The target was a PH domain-containing protein from Planotetraspora, possibly a single domain of the full protein. Its binding site combined basic side chains on strands, a small patch of helix, and loops carrying hydrophobic residues. The binder was a 65-residue helical minibinder.

Target sequence: MKQKLHDALITIATPLLNPGETPAATGRARVGKVSIARNAALAAASMLLSGGTVGVYAMNKAYYVLLTSERLLLLEPHWLTSRPTAKVLGDIPRPLLSIEDVKRSVMTSVTLSISGEDKGLLLKYPTFDREGAELLLKAFGVAPSLTN

Starting binder: LEEQLEALFDRHIAGFSDSDKEIIKSAMYPIIRILIERGYSDDEILDIVEFKLKDYIVDFVEENQ

Predicted starting complex, target first:
Amino acid sequence: MKQKLHDALITIATPLLNPGETPAATGRARVGKVSIARNAALAAASMLLSGGTVGVYAMNKAYYVLLTSERLLLLEPHWLTSRPTAKVLGDIPRPLLSIEDVKRSVMTSVTLSISGEDKGLLLKYPTFDREGAELLLKAFGVAPSLTN
Amino acid sequence: LEEQLEALFDRHIAGFSDSDKEIIKSAMYPIIRILIERGYSDDEILDIVEFKLKDYIVDFVEENQ
């Protein structure tokens, strides 16, 4: 992600952050839901995670992805300019997230599980946004370009 | 602006057929028209269009594979 977009995302998100909350990774990815086979046996969905963690979004639409010290935020791009806006469409506590899969192909795809949910997140980073995927993976302790 | 937009398109869609290039350009021109109407500078328009063009190409390639 270009430095100007990184700076813009941090600027627009800063008022939304709690005291002491710091950005850890910025990026932009297409967001989808995926079934996590292991989580399918978990019948009880957490009410804190369902429906409210990923708001209303169009399938295959790009969102700004901001991982902080506390949570993962999904922010809506402006409809005309595609720049970051303060509209939060996803807010998922960071401790609930785990890296389930990483696929480095034409796109870099990161699959995140959400503890207590049978559905996880698929983040698809185009080649021009690959740096965002690597920042996210680094924040979760996944080695860059060697984890494929 | 028109020359700069053509250079932008050539840089990103040179490998597509003439038919596909027309489809991709047609998706961008309504956005370009709105940006001009709203008084965005040429540099802003080029930056926004490049961003949207890269996104549209991703969708275009996925839909045709």

At the start, the binder's second helix and the following loop lay against the target loop containing W79, L80 and T81. Its third helix made most of the contacts, offering acidic residues to target K2, R28, R30, R83 and K124, and nonpolar ones to L5, P126 and F128.

None of these binders was made or assayed, so all structures and binding effects are predictions. Each trial was compared with the parent sequence, meaning the best design up to that point.

## Trial 1: L35I

Binder L35, on the second helix, rested against target L80 and was replaced with isoleucine. The predicted effect was negative, and the variant could not be placed reliably on the target. Isoleucine is just as hydrophobic but branches closer to the backbone, so shape may have mattered. The parent sequence stayed.

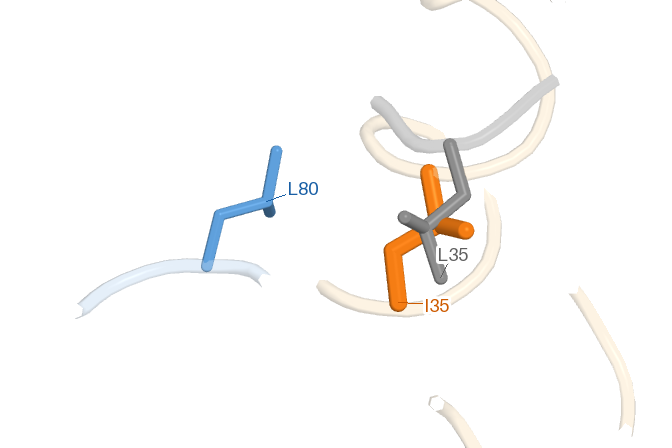
L35I near target L80, with the old side chain in gray, the new one in orange and target residues in blue. Only one of the repeated predictions is pictured each time, with dashes for its possible hydrogen bonds; some don't hold up in repeat predictions, and the text doesn't count them.

## Trial 2: F51W

On the binder's third helix, F51 lay among target L5, R28 and S82. With tryptophan there, computed binding went down and the binding mode became uncertain. The larger ring system may have been hard to accommodate, and it was dropped.

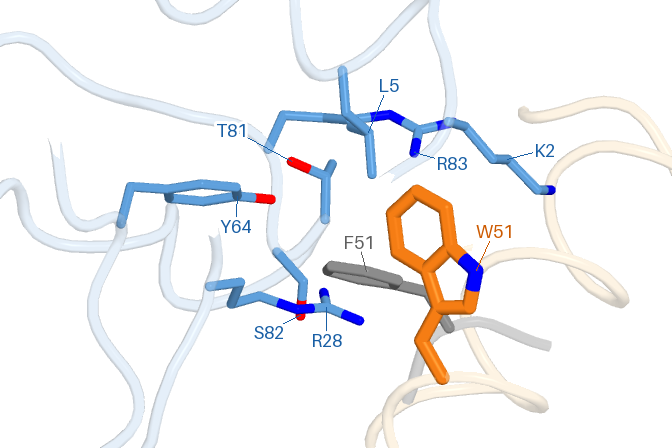
F51W with target L5, R28, Y64 and S82.

## Trial 3: L35Y/E62Q

These replacements affected binder L35, which touched target L80, and E62, which formed a salt bridge with target K124. The variant was predicted to bind worse and was discarded. No trustworthy arrangement emerged, so added bulk at 35 and lost charge at 62 both remained possible causes.

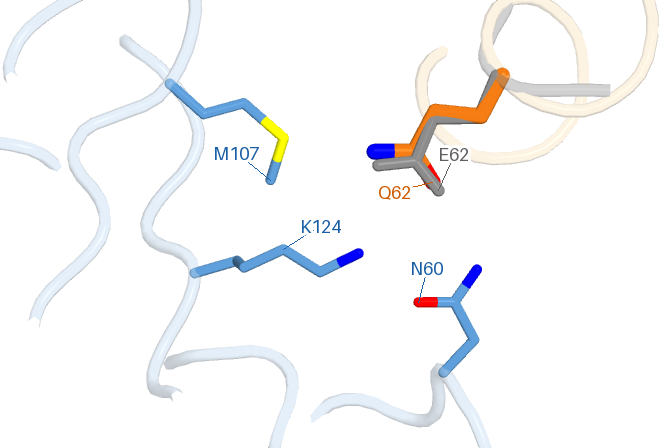
E62Q, overlaid on the earlier design's pose, with target N60, M107 and K124.

## Trial 4: I48L/F51Y

Binder I48 contacted target T81, while F51, a helical turn away, met L5, R28 and S82. The pair was predicted to impair binding and was not kept. The docking was too uncertain to show whether the reshaped side chain at 48 or the extra hydroxyl at 51 was responsible.

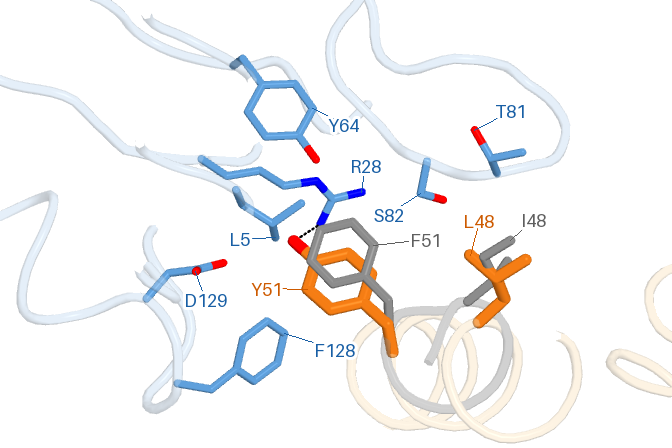
I48L/F51Y with target L5, R28, T81 and S82.

## Trial 5: I48V/D59N

This trial shortened binder I48, next to target T81, and neutralized D59, which paired with target R30. Computed binding fell, again without a dependable pose. Less nonpolar surface or the loss of a charge partner for R30 could each have contributed. The parent sequence was unchanged.

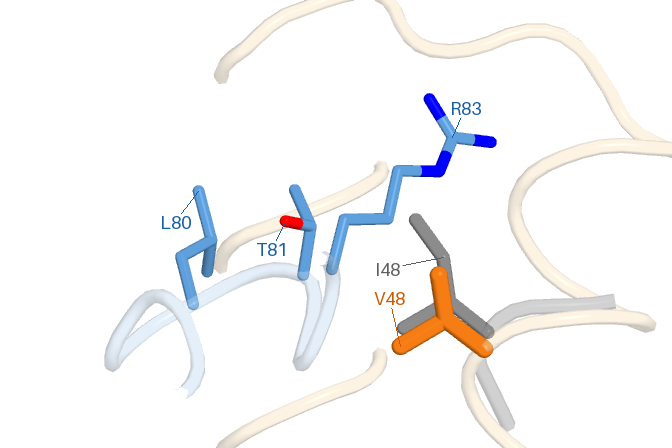
I48V with target L80, T81 and R83.

## Trial 6: K52I

Binder K52 hydrogen-bonded to the backbone of target W79 and L80 and to S82, and also leaned on L80. Isoleucine here had a negative predicted effect and was rejected. The model settled on no clear complex, plausibly because a hydrocarbon side chain cannot supply the hydrogen bonds that lysine gave this loop.

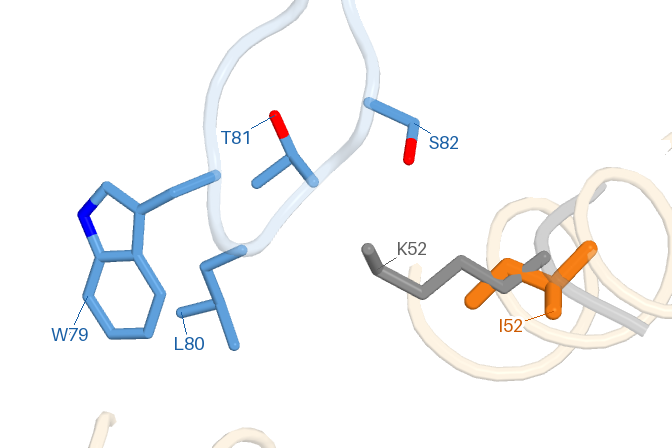
K52I, overlaid on the earlier design's pose, with target W79, L80, T81 and S82.

## Trial 7: F51L

Leucine replaced the binder's phenylalanine beside target L5, R28 and S82. The modelled interface improved, and this variant became the parent sequence. L51 touched L5 and S82 but not R28 in this model, and binder D47 lost its salt bridge to target K2. The contacts did not explain the gain, though a compact hydrophobic side chain may have seated more easily than a ring.

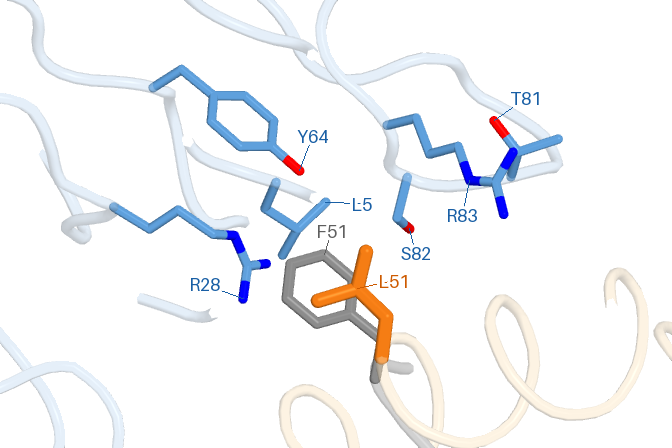
F51L with target L5, R28, Y64 and S82.

## Trial 8: A27K/E62M

Binder A27, on the second helix, had no persistent target contact, and E62 by now only grazed target M107. The double replacement was predicted to bind better and was carried forward. K27 stayed clear of the target and M62 still only brushed M107. Elsewhere, binder D59 gained contact with target N60, and K52 stopped resting on S82. Methionine may suit a methionine neighbour better than glutamate does, but neither replacement could be credited alone.

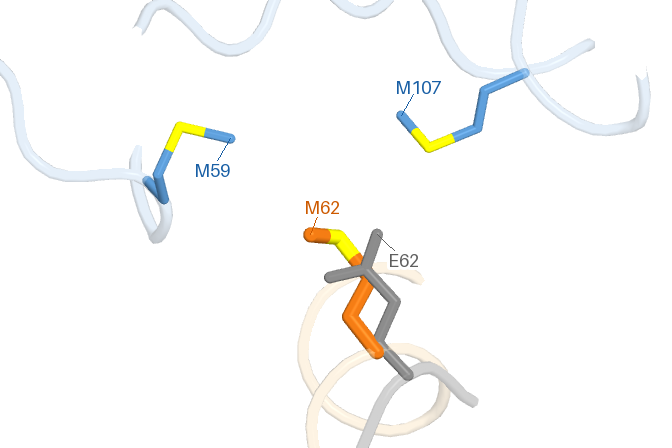
E62M with target M59 and M107.

## Trial 9: L51F/M62A

In this parent sequence, binder L51 touched target L5, R28 and S82, and M62 lightly touched M107. Restoring phenylalanine while trimming the methionine sent computed binding sharply down, and both were dropped.

F51 reached the same target residues, whereas A62 reached none consistently. Binder D47 and D55 gained salt bridges to target R83 and R30, and D59 left N60. The loss agreed with the earlier preference for leucine, though the shorter residue at 62 may have added to it.

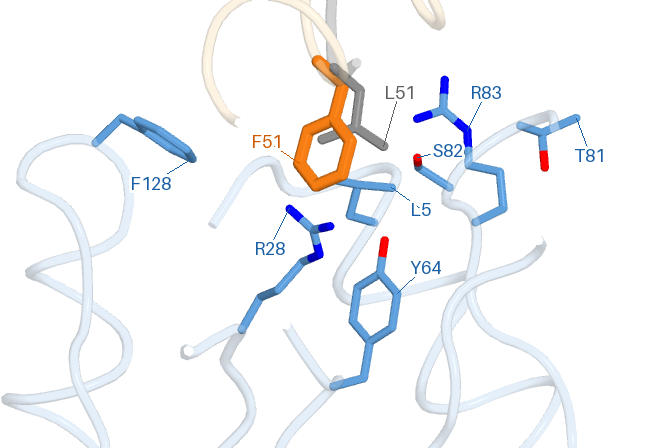
L51F with target L5, R28, Y64 and S82.

## Trial 10: L35S/I48R

Binder L35 and I48, which sat against target L80 and T81 respectively, both became polar. The predicted effect was strongly negative, with no credible placement, so the parent sequence stood. Serine removed hydrophobic surface and arginine brought positive charge toward a basic site, and either could have unsettled the contact with this loop.

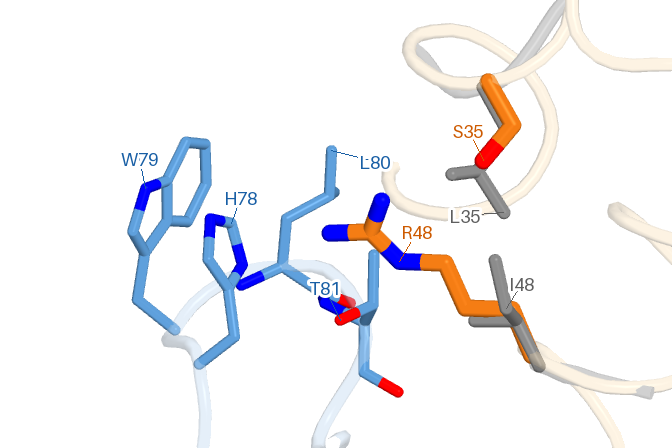
L35S/I48R, overlaid on the earlier design's pose, with target W79, L80 and T81.

## Trial 11: I31Q/D55E

Binder I31 made only glancing contact with target L80. D55 formed a salt bridge with target R28, and its backbone hydrogen-bonded to R30. The modelled interface deteriorated badly, and the variant was set aside.

Q31 still skimmed L80. E55 kept the backbone bond, paired with both arginines and lay against R28 and F128, but binder V58 lost target P126 and F128. The longer acid may have displaced that hydrophobic packing, or glutamine may have disturbed the binder's own fold.

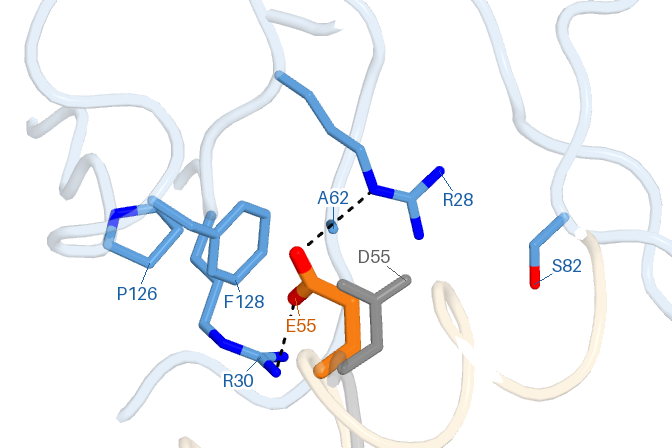
D55E with target R28, R30, P126 and F128.

## Trial 12: E44D/V58T

Both positions were on the binder's third helix, where E44 had no lasting target contact and V58 lay on target R30, P126 and F128. Computed binding went up, giving a new parent sequence.

D44 formed a salt bridge with target R83, and T58 kept R30 and P126 but not F128. Binder I48, V61 and M62 gained contacts with target R83, M107 and R30 respectively, while K52 lost its packing against L80 and D59 left N60. The shorter acid may have been better placed for R83, although its share could not be separated from the threonine's.

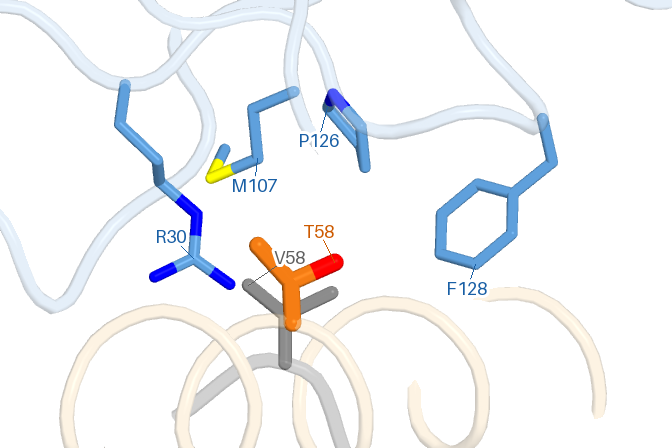
V58T with target R30, M107, P126 and F128.

## Trial 13: H12Y/K54Q

Binder H12, on the first helix, made no stable contact with the target, and K54 rested on target F128. Together the replacements were predicted to improve binding, and both were kept.

Y12, Q54 and binder I57 now all touched F128, while D44 settled against target R83 and T58 reached M107. Tyrosine offered an aromatic partner for F128, and glutamine removed a positive charge near target R28. Either or both may have helped.

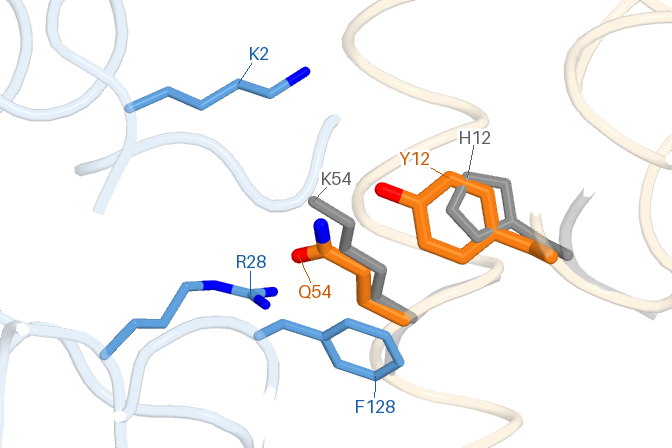
H12Y/K54Q with target K2, R28 and F128.

## Trial 14: L51W

Tryptophan replaced binder L51, which contacted target L5, R28 and S82. This variant was predicted to bind far worse and was not retained. W51 touched target M1 and L5, giving up R28 and S82. Binder Q54 gained a hydrogen bond to R28, but D44 and I48 no longer lay against R83. The bulky ring probably did not fit and shifted the helix.

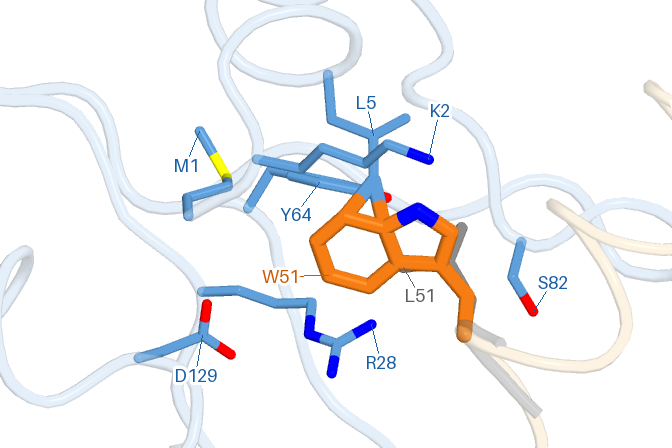
L51W with target M1, L5, R28 and S82.

## Trial 15: E22R/V61I

Binder E22 had no regular contact with the target, and V61 touched target M107. Computed binding was essentially unchanged, so the parent sequence remained. R22 also stayed off the interface, while I61 reached V106 as well as M107. That extra contact brought no evident net benefit in this pairing.

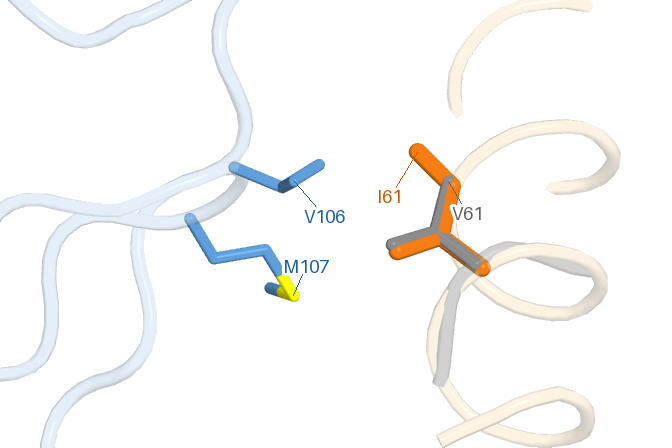
V61I with target V106 and M107.

## Trial 16: Y40N/L51M

Y40, in a binder loop, leaned on target T81, and L51 met L5, R28 and S82. The pair was predicted to impair binding and was dropped. N40 lost hold of T81, and M51 kept L5 and S82 but not R28. Losing the tyrosine's cover of the loop may have mattered, as may methionine's greater flexibility.

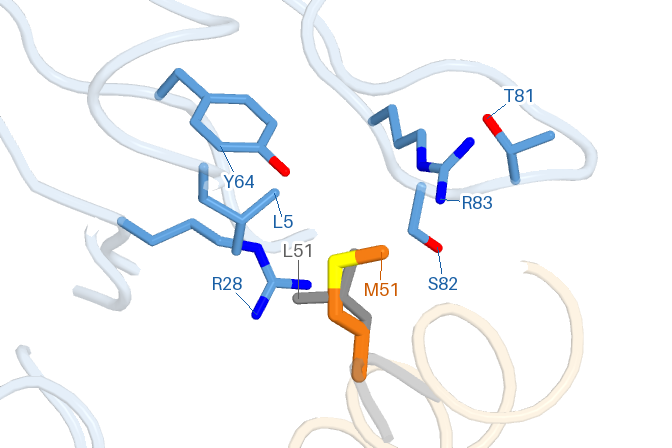
L51M with target L5, R28, Y64 and S82.

## Trial 17: Q54K/D55A

Binder Q54 touched target F128, while D55 formed salt bridges with R28 and R30 and a backbone hydrogen bond to R30. The modelled interface deteriorated greatly, and the parent sequence was retained.

A55 kept only the backbone bond, and K54 still touched F128 but put its charge close to R28. Binder K52 gained a hydrogen bond to the target's W79 backbone, and T58 lost M107. Removing attraction and adding repulsion at the same arginine probably explained the drop.

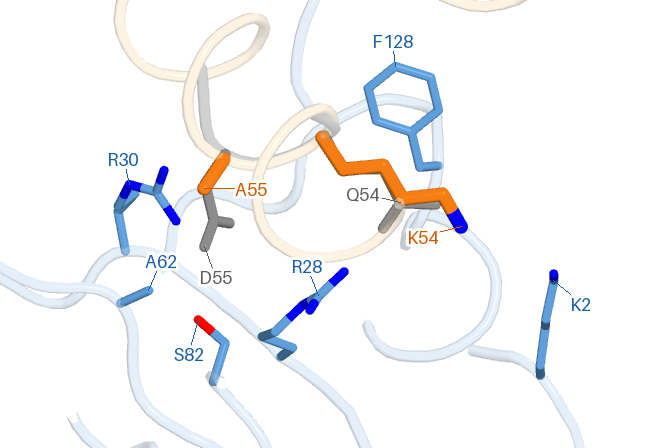
Q54K/D55A with target R28, R30 and F128.

## What this target wants from a binder

The best design came from trial 13 and carried H12Y/A27K/E44D/F51L/K54Q/V58T/E62M. It was predicted to bind far better than the starting binder, with a confidently modelled interface.

Final binder: LEEQLEALFDRYIAGFSDSDKEIIKSKMYPIIRILIERGYSDDDILDIVELKLQDYITDFVMENQ

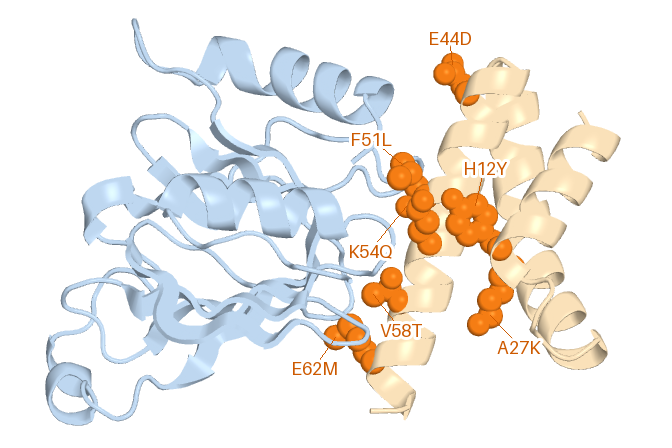
The final complex, with the target in pale blue, the binder in pale orange and side chains that differ from the start as orange spheres.

The predictions favored an acidic third helix along the target's basic residues, with binder D44 at R83, D47 at K4 and R83, E50 at K2, D55 at R28 and R30, and D59 at R30. Within that stretch, the clearest preference was for compact, hydrophobic leucine at 51, against target L5, R28 and S82.

At the target's L80 and T81, they favored keeping binder L35, Y40 and I48 for packing and K52 for hydrogen bonds to the loop. Around target F128, the best design used aromatic Y12, neutral Q54 and nonpolar I57, while T58, V61 and M62 covered M107. Only positions 35, 51 and 52 were changed singly, so the other preferences were less certain.

The predictions argued against aromatic rings at 51, isoleucine at 35 or 52, positive charge at 48 or 54, and lengthening or removing the aspartate at 55. Extra salt bridges were a poor guide by themselves, since some variants gained them and were still predicted to bind much worse.